# Side-chain swaps in a minibinder against a DUF1330 protein

The site on this bacterial DUF1330 domain-containing protein mixes acidic and basic side chains with aromatic rings and exposed backbone. A binder has to cover the greasy patches while compensating polar groups for the water they lose.

Target sequence: MSAYAVALIRETRFDPEIKQYLEGIDATLAPFSGKYLVHGGPYVPLEGAWAGDMVVIEFPSMEHAQGWYDSAAYKAIRPFRTRNTEGDVLLVQGVPEGHKGADILG

Starting 84-residue minibinder: GEVFESEEERIEKREEIILRYQRRRLGEGKLELYVLDDLYAVVFRSKRGEKYIYMRLVPDTPNGFWIRPVEPPKNVKLEKFKKR

Co-folded model of the target and the binder:
């Protein structure tokens, strides 16, 4: 069952380290089968005042997502992002096939 | 040397970064940039309407600057900005 790394970035410092991060991240994702689904837009704002960036990366499982985040390769480049962004990063468990909206009411 | 261009050239490079960033975020449409000191406004026009994004630039390292979204300023109208 898929899991997701989600970043909700409120502010970015445009610094050369961001380029280094972006150039290095694909190699860290590949061993864990990470795949970009959303990477910084474009957005169609409907409600609220969204002015940030969103990243969504899909993994085959939560174990793959956690393994990626904790990997030595990702740890080596993570500071290039964390030093130059303000935001939230989390891992999210996907729902099973057939999930319905009312299931959350359980 | 050649790395340290005029302040005007440096400002233009920052403006290009702002516009490239907002184009990626907003997609198809027309972008216009307006500036008043450290306060920047991007006006985005598309078939869905107009969007105004206000931000402050905060340079805090030799090689970097924050783009910090802010609420539209009170008592400061877009006509006070310089169109870039």
């Amino acid at each position: 069952m898929s899991a997701y790394a989600v970043a909700l970035i409120r502010e970015t410092r445009f610094d050369p380290e961001i380029k280094q991060y972006l150039e290095g991240i694909d190699a860290t994702l590949a061993p864990f089968s990470g795949k970009y689904l959303v990477h910084g837009g474009p957005y169609v704002p409907l409600e609220g005042a969204w002015a940030g960036d969103m990243v969504v990366i899909e993994f085959p499982s939560m174990e793959h997502a956690q393994g990626w985040y904790d990997s030595a390769a990702y740890k080596a480049i993570r500071p290039f992002r964390t030093r130059n962004t303000e935001g939230d990063v989390l891992l999210v468990q996907g729902v099973p096939e057939g999930h319905k909206g009312a299931d959350i009411l359980g | 040397g050649e790395v340290f261009e005029s302040e005007e050239e440096r400002i233009e490079k920052r403006e290009e970064i702002i516009l490239r960033y907002q184009r990626r975020r907003l997609g198809e449409g027309k972008l216009e940039l307006y500036v008043l000191d450290d306060l920047y406004a991007v006006v985005f026009r598309s078939k869905r309407g107009e969007k105004y994004i206000y931000m402050r630039l905060v340079p805090d390292t030799p090689n970097g600057f924050w783009i910090r979204p802010v609420e539209p300023p009170k008592n400061v109208k877009l006509e006070k900005f310089k169109k870039r």

All structures and outcomes here came from computation, not experiment. In each round, a script made swaps in the running best binder.

## Round 1: R to L at position 25, W to S at position 66

Binder R25 formed a salt bridge with target D53 and hydrogen-bonded to the backbone of Y43, A51 and G52. Binder W66 lay across target residues 11–13 and 84–86. When both swaps were introduced, predicted binding declined sharply. No reliable pose emerged, so blame could not be divided.

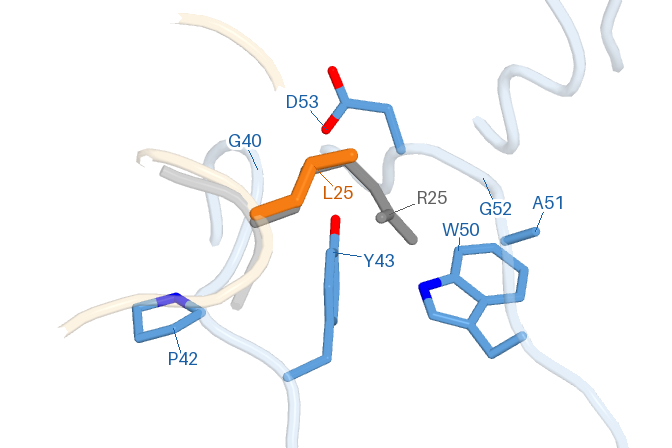
R to L at position 25 near target Y43 and D53, with the old side chain gray, the new one orange and target residues blue. Here and below, any dashes link polar atoms that lie close in one sampled model; the text goes by what most predictions agree on, which may be fewer bonds.

## Round 2: Y to L at position 21, N to S at position 63

Binder Y21 touched target F14 and hydrogen-bonded to D53, while binder N63 met target P16. In silico, affinity declined relative to the running best. Binder S63 added a hydrogen bond to target D15, but the leucine kept only F14. Losing the tyrosine's bond may have outweighed that gain.

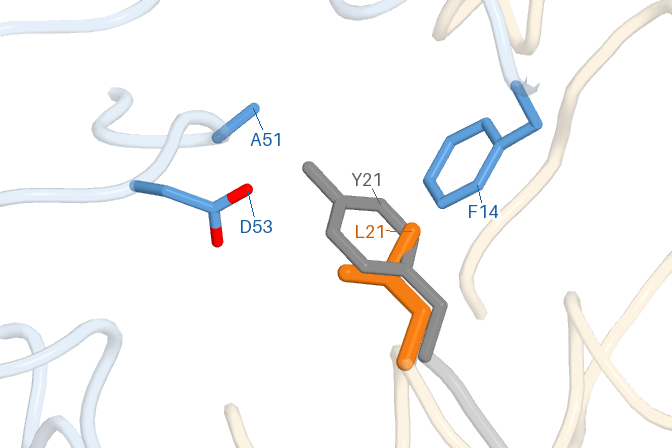
Y to L at position 21, with target F14, A51 and D53.

## Round 3: R to I at position 25, K to N at position 51

Binder R25 held target D53 and nearby backbone, whereas binder K51 only grazed target P45. The prediction for this pair was a large setback. The model could not place the binder with confidence, possibly because isoleucine cannot supply arginine's polar contacts.

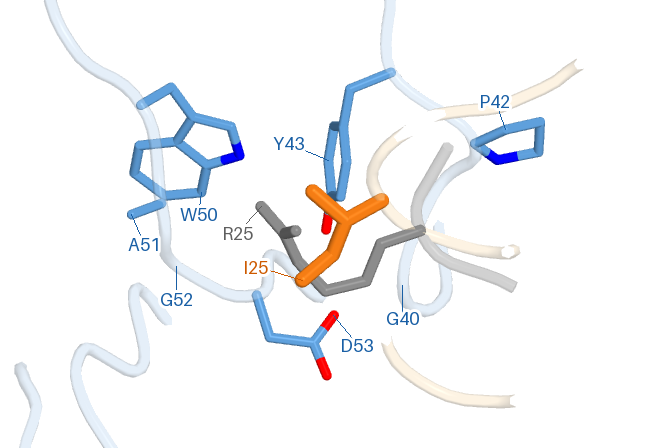
R to I at position 25, with target Y43, A51 and D53.

## Round 4: K to R at position 51, R to K at position 68

Binder K51 brushed target P45, and binder R68 formed a salt bridge with target E11. Given these swaps, predicted binding rose, and the variant became the running best. The new arginine rested against P45, while the lysine touched E11 without the bridge. Better packing may explain the gain, though neither swap was tested alone.

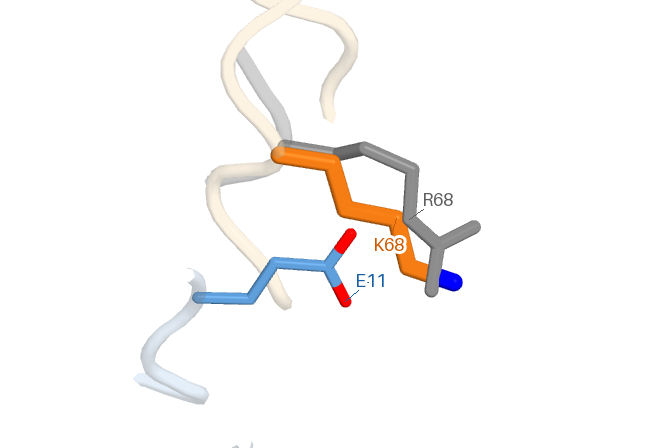
R to K at position 68, with target E11.

## Round 5: L to V at position 57, I to L at position 67

Binder L57 had no lasting target contact, while I67 paired with the backbone of target T12 and touched F14. When the swaps entered the running best, modelled binding improved, and both were kept. The contacts were unchanged and did not explain why.

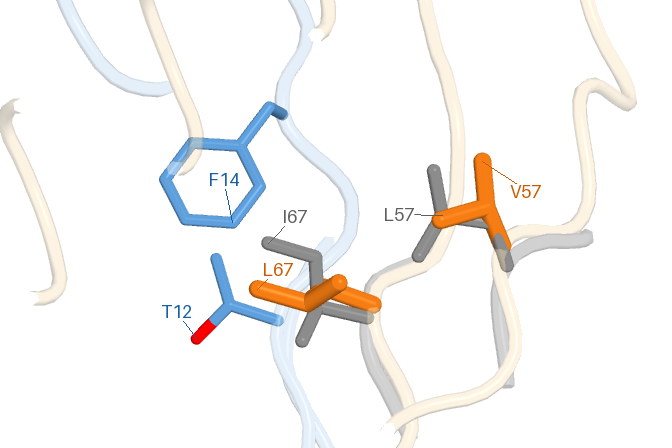
I to L at position 67 and L to V at position 57, with target T12 and F14.

## Round 6: F to L at position 65

Binder F65 met target F14 through both packing and a backbone hydrogen bond. The variant's computed affinity fell below the running best's. Leucine kept the bond but lost the packing, suggesting that the ring's broad face mattered.

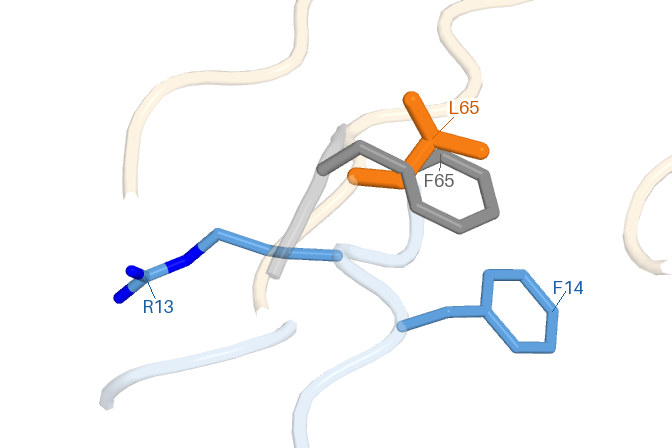
F to L at position 65, with target R13 and F14.

## Round 7: G to S at position 64, L to I at position 67

Binder G64 skimmed target R13, F14 and D15, and binder L67 engaged target T12 and F14. The predicted result was a neutral change, which was not kept. Serine settled against R13 and D15, while isoleucine preserved leucine's contacts. Either both effects were small or they cancelled.

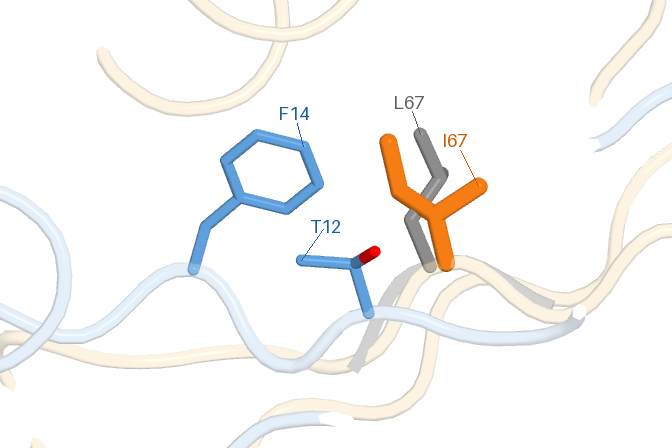
L to I at position 67, with target T12 and F14.

## Round 8: I to R at position 17, R to K at position 25

Binder I17 leaned on target F14, and binder R25 bridged to target D53. With these swaps, expected binding dropped. The new arginine still touched F14. Lysine kept the backbone bonds but lost the salt bridge and target A51 packing, hinting that positive charge alone was insufficient.

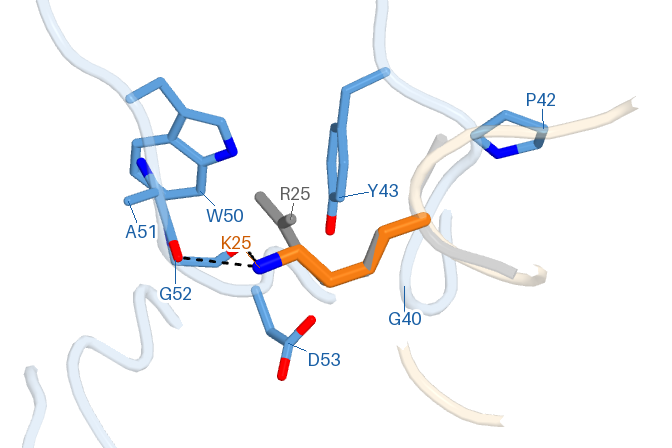
R to K at position 25, with target Y43, A51, G52 and D53.

## Round 9: R to I at position 48, W to Q at position 66

Binder R48 touched target V44, and binder W66 spanned two stretches of target chain. Once both were replaced, predicted binding declined steeply. Isoleucine lost V44, while glutamine only hydrogen-bonded to target E11 and touched R13. A polar bond probably could not replace so much packing.

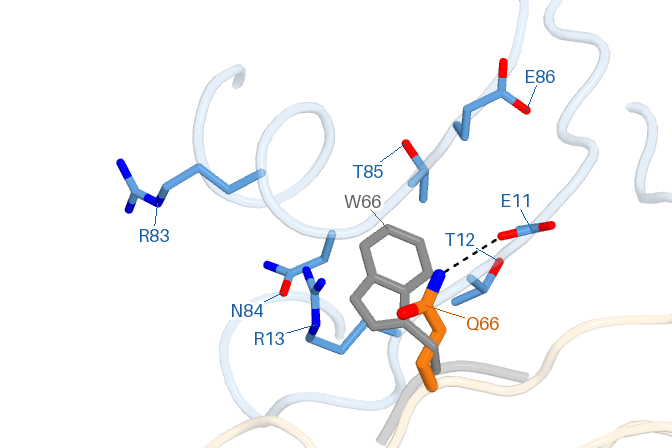
W to Q at position 66, with target E11, R13 and N84.

## Round 10: F to D at position 65, W to E at position 66

These two binder rings covered target residues 11–14, N84 and T85. In silico, affinity fell far below the running best's. No dependable pose was found, plausibly because acids replaced the rings and put negative charge near target E11.

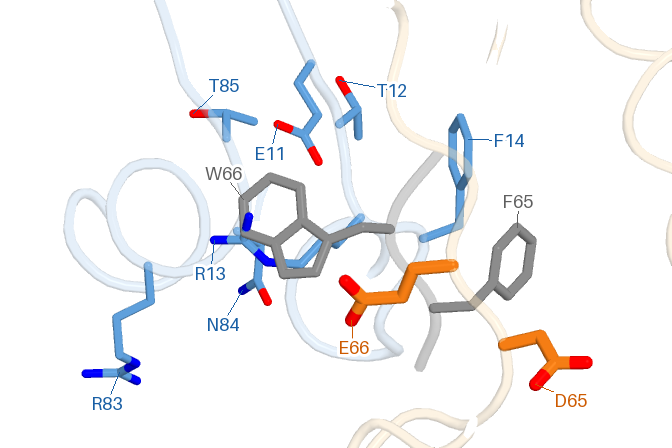
W to E at position 66 and F to D at position 65, with target E11, R13 and F14.

## Round 11: R to V at position 25, R to F at position 51

Binder R25 reached target A51, G52 and D53, and binder R51 lay against target P45. In summary, the model predicted a large setback. Valine retained only the contacts with target Y43, and phenylalanine lost P45. These losses apparently outweighed a new salt bridge from binder K68 to target E11.

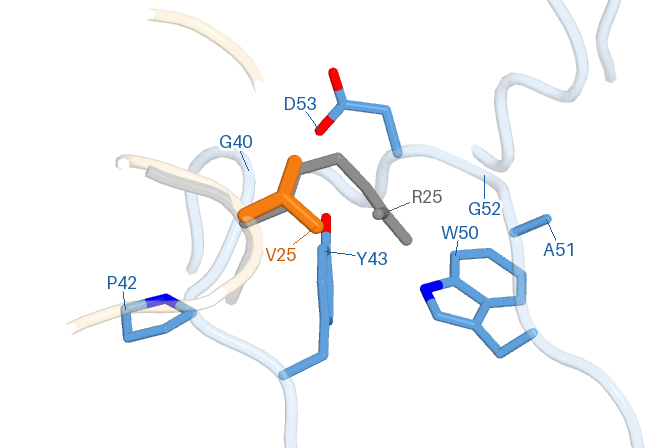
R to V at position 25, with target Y43, A51 and D53.

## Round 12: Y to N at position 21, R to M at position 25

Both original binder side chains bonded to target D53. Given this pair, modelled binding dropped. Asparagine still touched target F14 and methionine held Y43, but neither engaged D53, a likely cause of the decline.

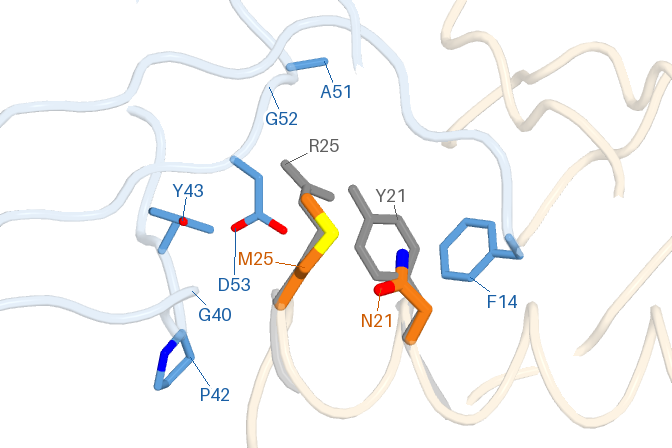
R to M at position 25 and Y to N at position 21, with target F14, Y43 and D53.

## Round 13: R to N at position 24, L to M at position 26

Binder R24 bonded to target D53 and the G40 backbone, while binder L26 grazed target P42 and Y43. When the swaps were introduced, predicted binding held steady, and the running best stood. Both new residues made only glancing contact, suggesting that this arginine's bonds were dispensable.

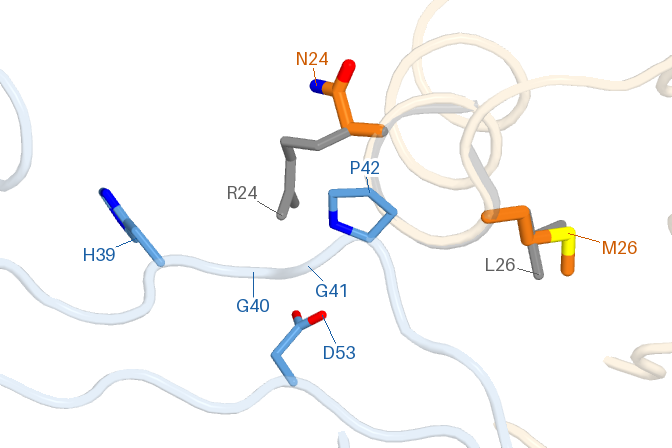
R to N at position 24 and L to M at position 26, with target G40, P42 and D53.

## Round 14: R to Y at position 24, F to Y at position 65

Binder R24 engaged target G40 and D53, and binder F65 met target F14. Computed affinity declined relative to the running best. Binder Y24 touched G40 and bonded to the target's H39 backbone, while binder Y65 kept the F14 contacts. Binder R25 lost its packing against target A51, which may have contributed, but the cause remained unclear.

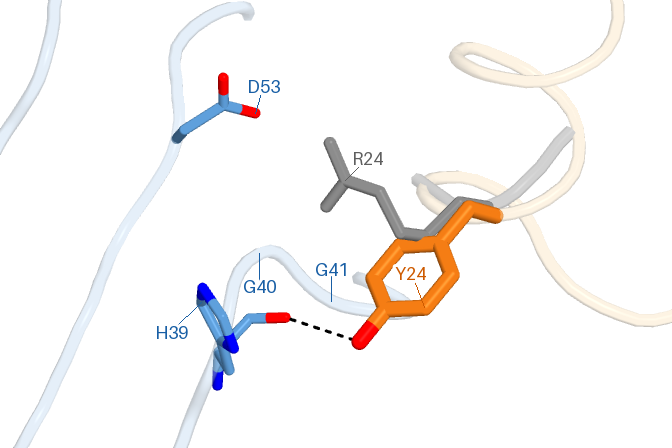
R to Y at position 24, with target H39, G40 and D53.

## Round 15: F to E at position 65, K to T at position 68

Binder F65 and K68 rested on target F14 and E11, respectively. The computed verdict was a large setback. No trustworthy pose remained, perhaps because a charged side chain made a poor partner for the F14 ring, though the threonine could have contributed.

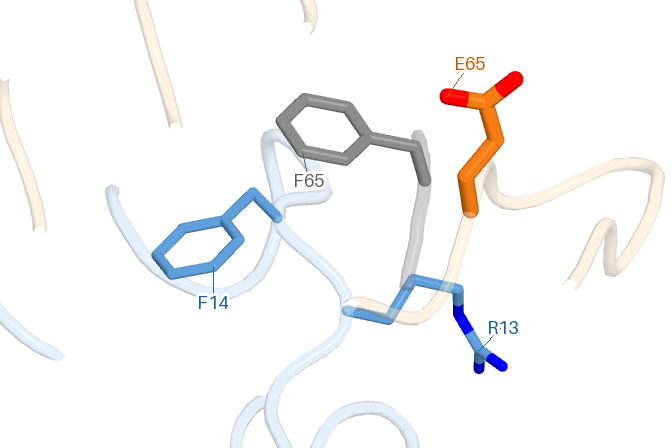
F to E at position 65, with target R13 and F14.

## Round 16: G to S at position 64

Binder G64 made only faint contact with target R13, F14 and D15. Given this swap alone, predicted binding rose, and it was kept. Serine packed against R13 and D15, probably filling space that glycine left empty. This variant differed from round 7's only at position 67, suggesting that isoleucine there had offset the gain.

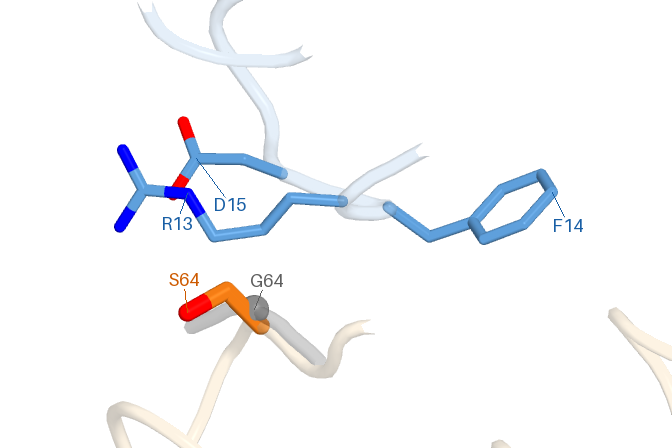
G to S at position 64, with target R13, F14 and D15.

## The overall best design

The round 16 design carried R51, V57, S64, L67 and K68. It had a confidently modelled interface and was predicted to bind far better than the starting design.

Final sequence: GEVFESEEERIEKREEIILRYQRRRLGEGKLELYVLDDLYAVVFRSKRGERYIYMRVVPDTPNSFWLKPVEPPKNVKLEKFKKR

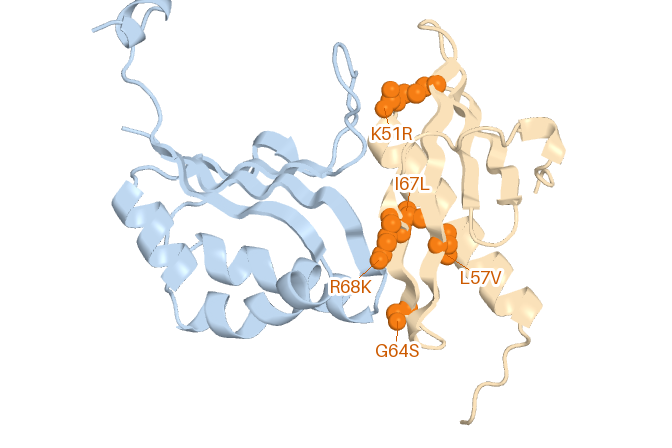
The final complex, with the target pale blue, the binder pale orange and side chains that differ from the start as orange spheres.

## What this target wants

On the binder's helix, the predictions favored arginine at position 25 and tyrosine at 21, both engaging target D53. Every variant lacking R25 fared worse, although each carried a second swap.

On the binder's pairing strand, they favored phenylalanine at 65 and leucine at 67 against target F14, a broad tryptophan at 66, and serine over glycine at 64. Arginine at 51 and lysine at 68 were favored as a pair.

The predictions argued against aliphatic residues at 25, smaller polar residues at 66, and acids in place of either ring on that strand.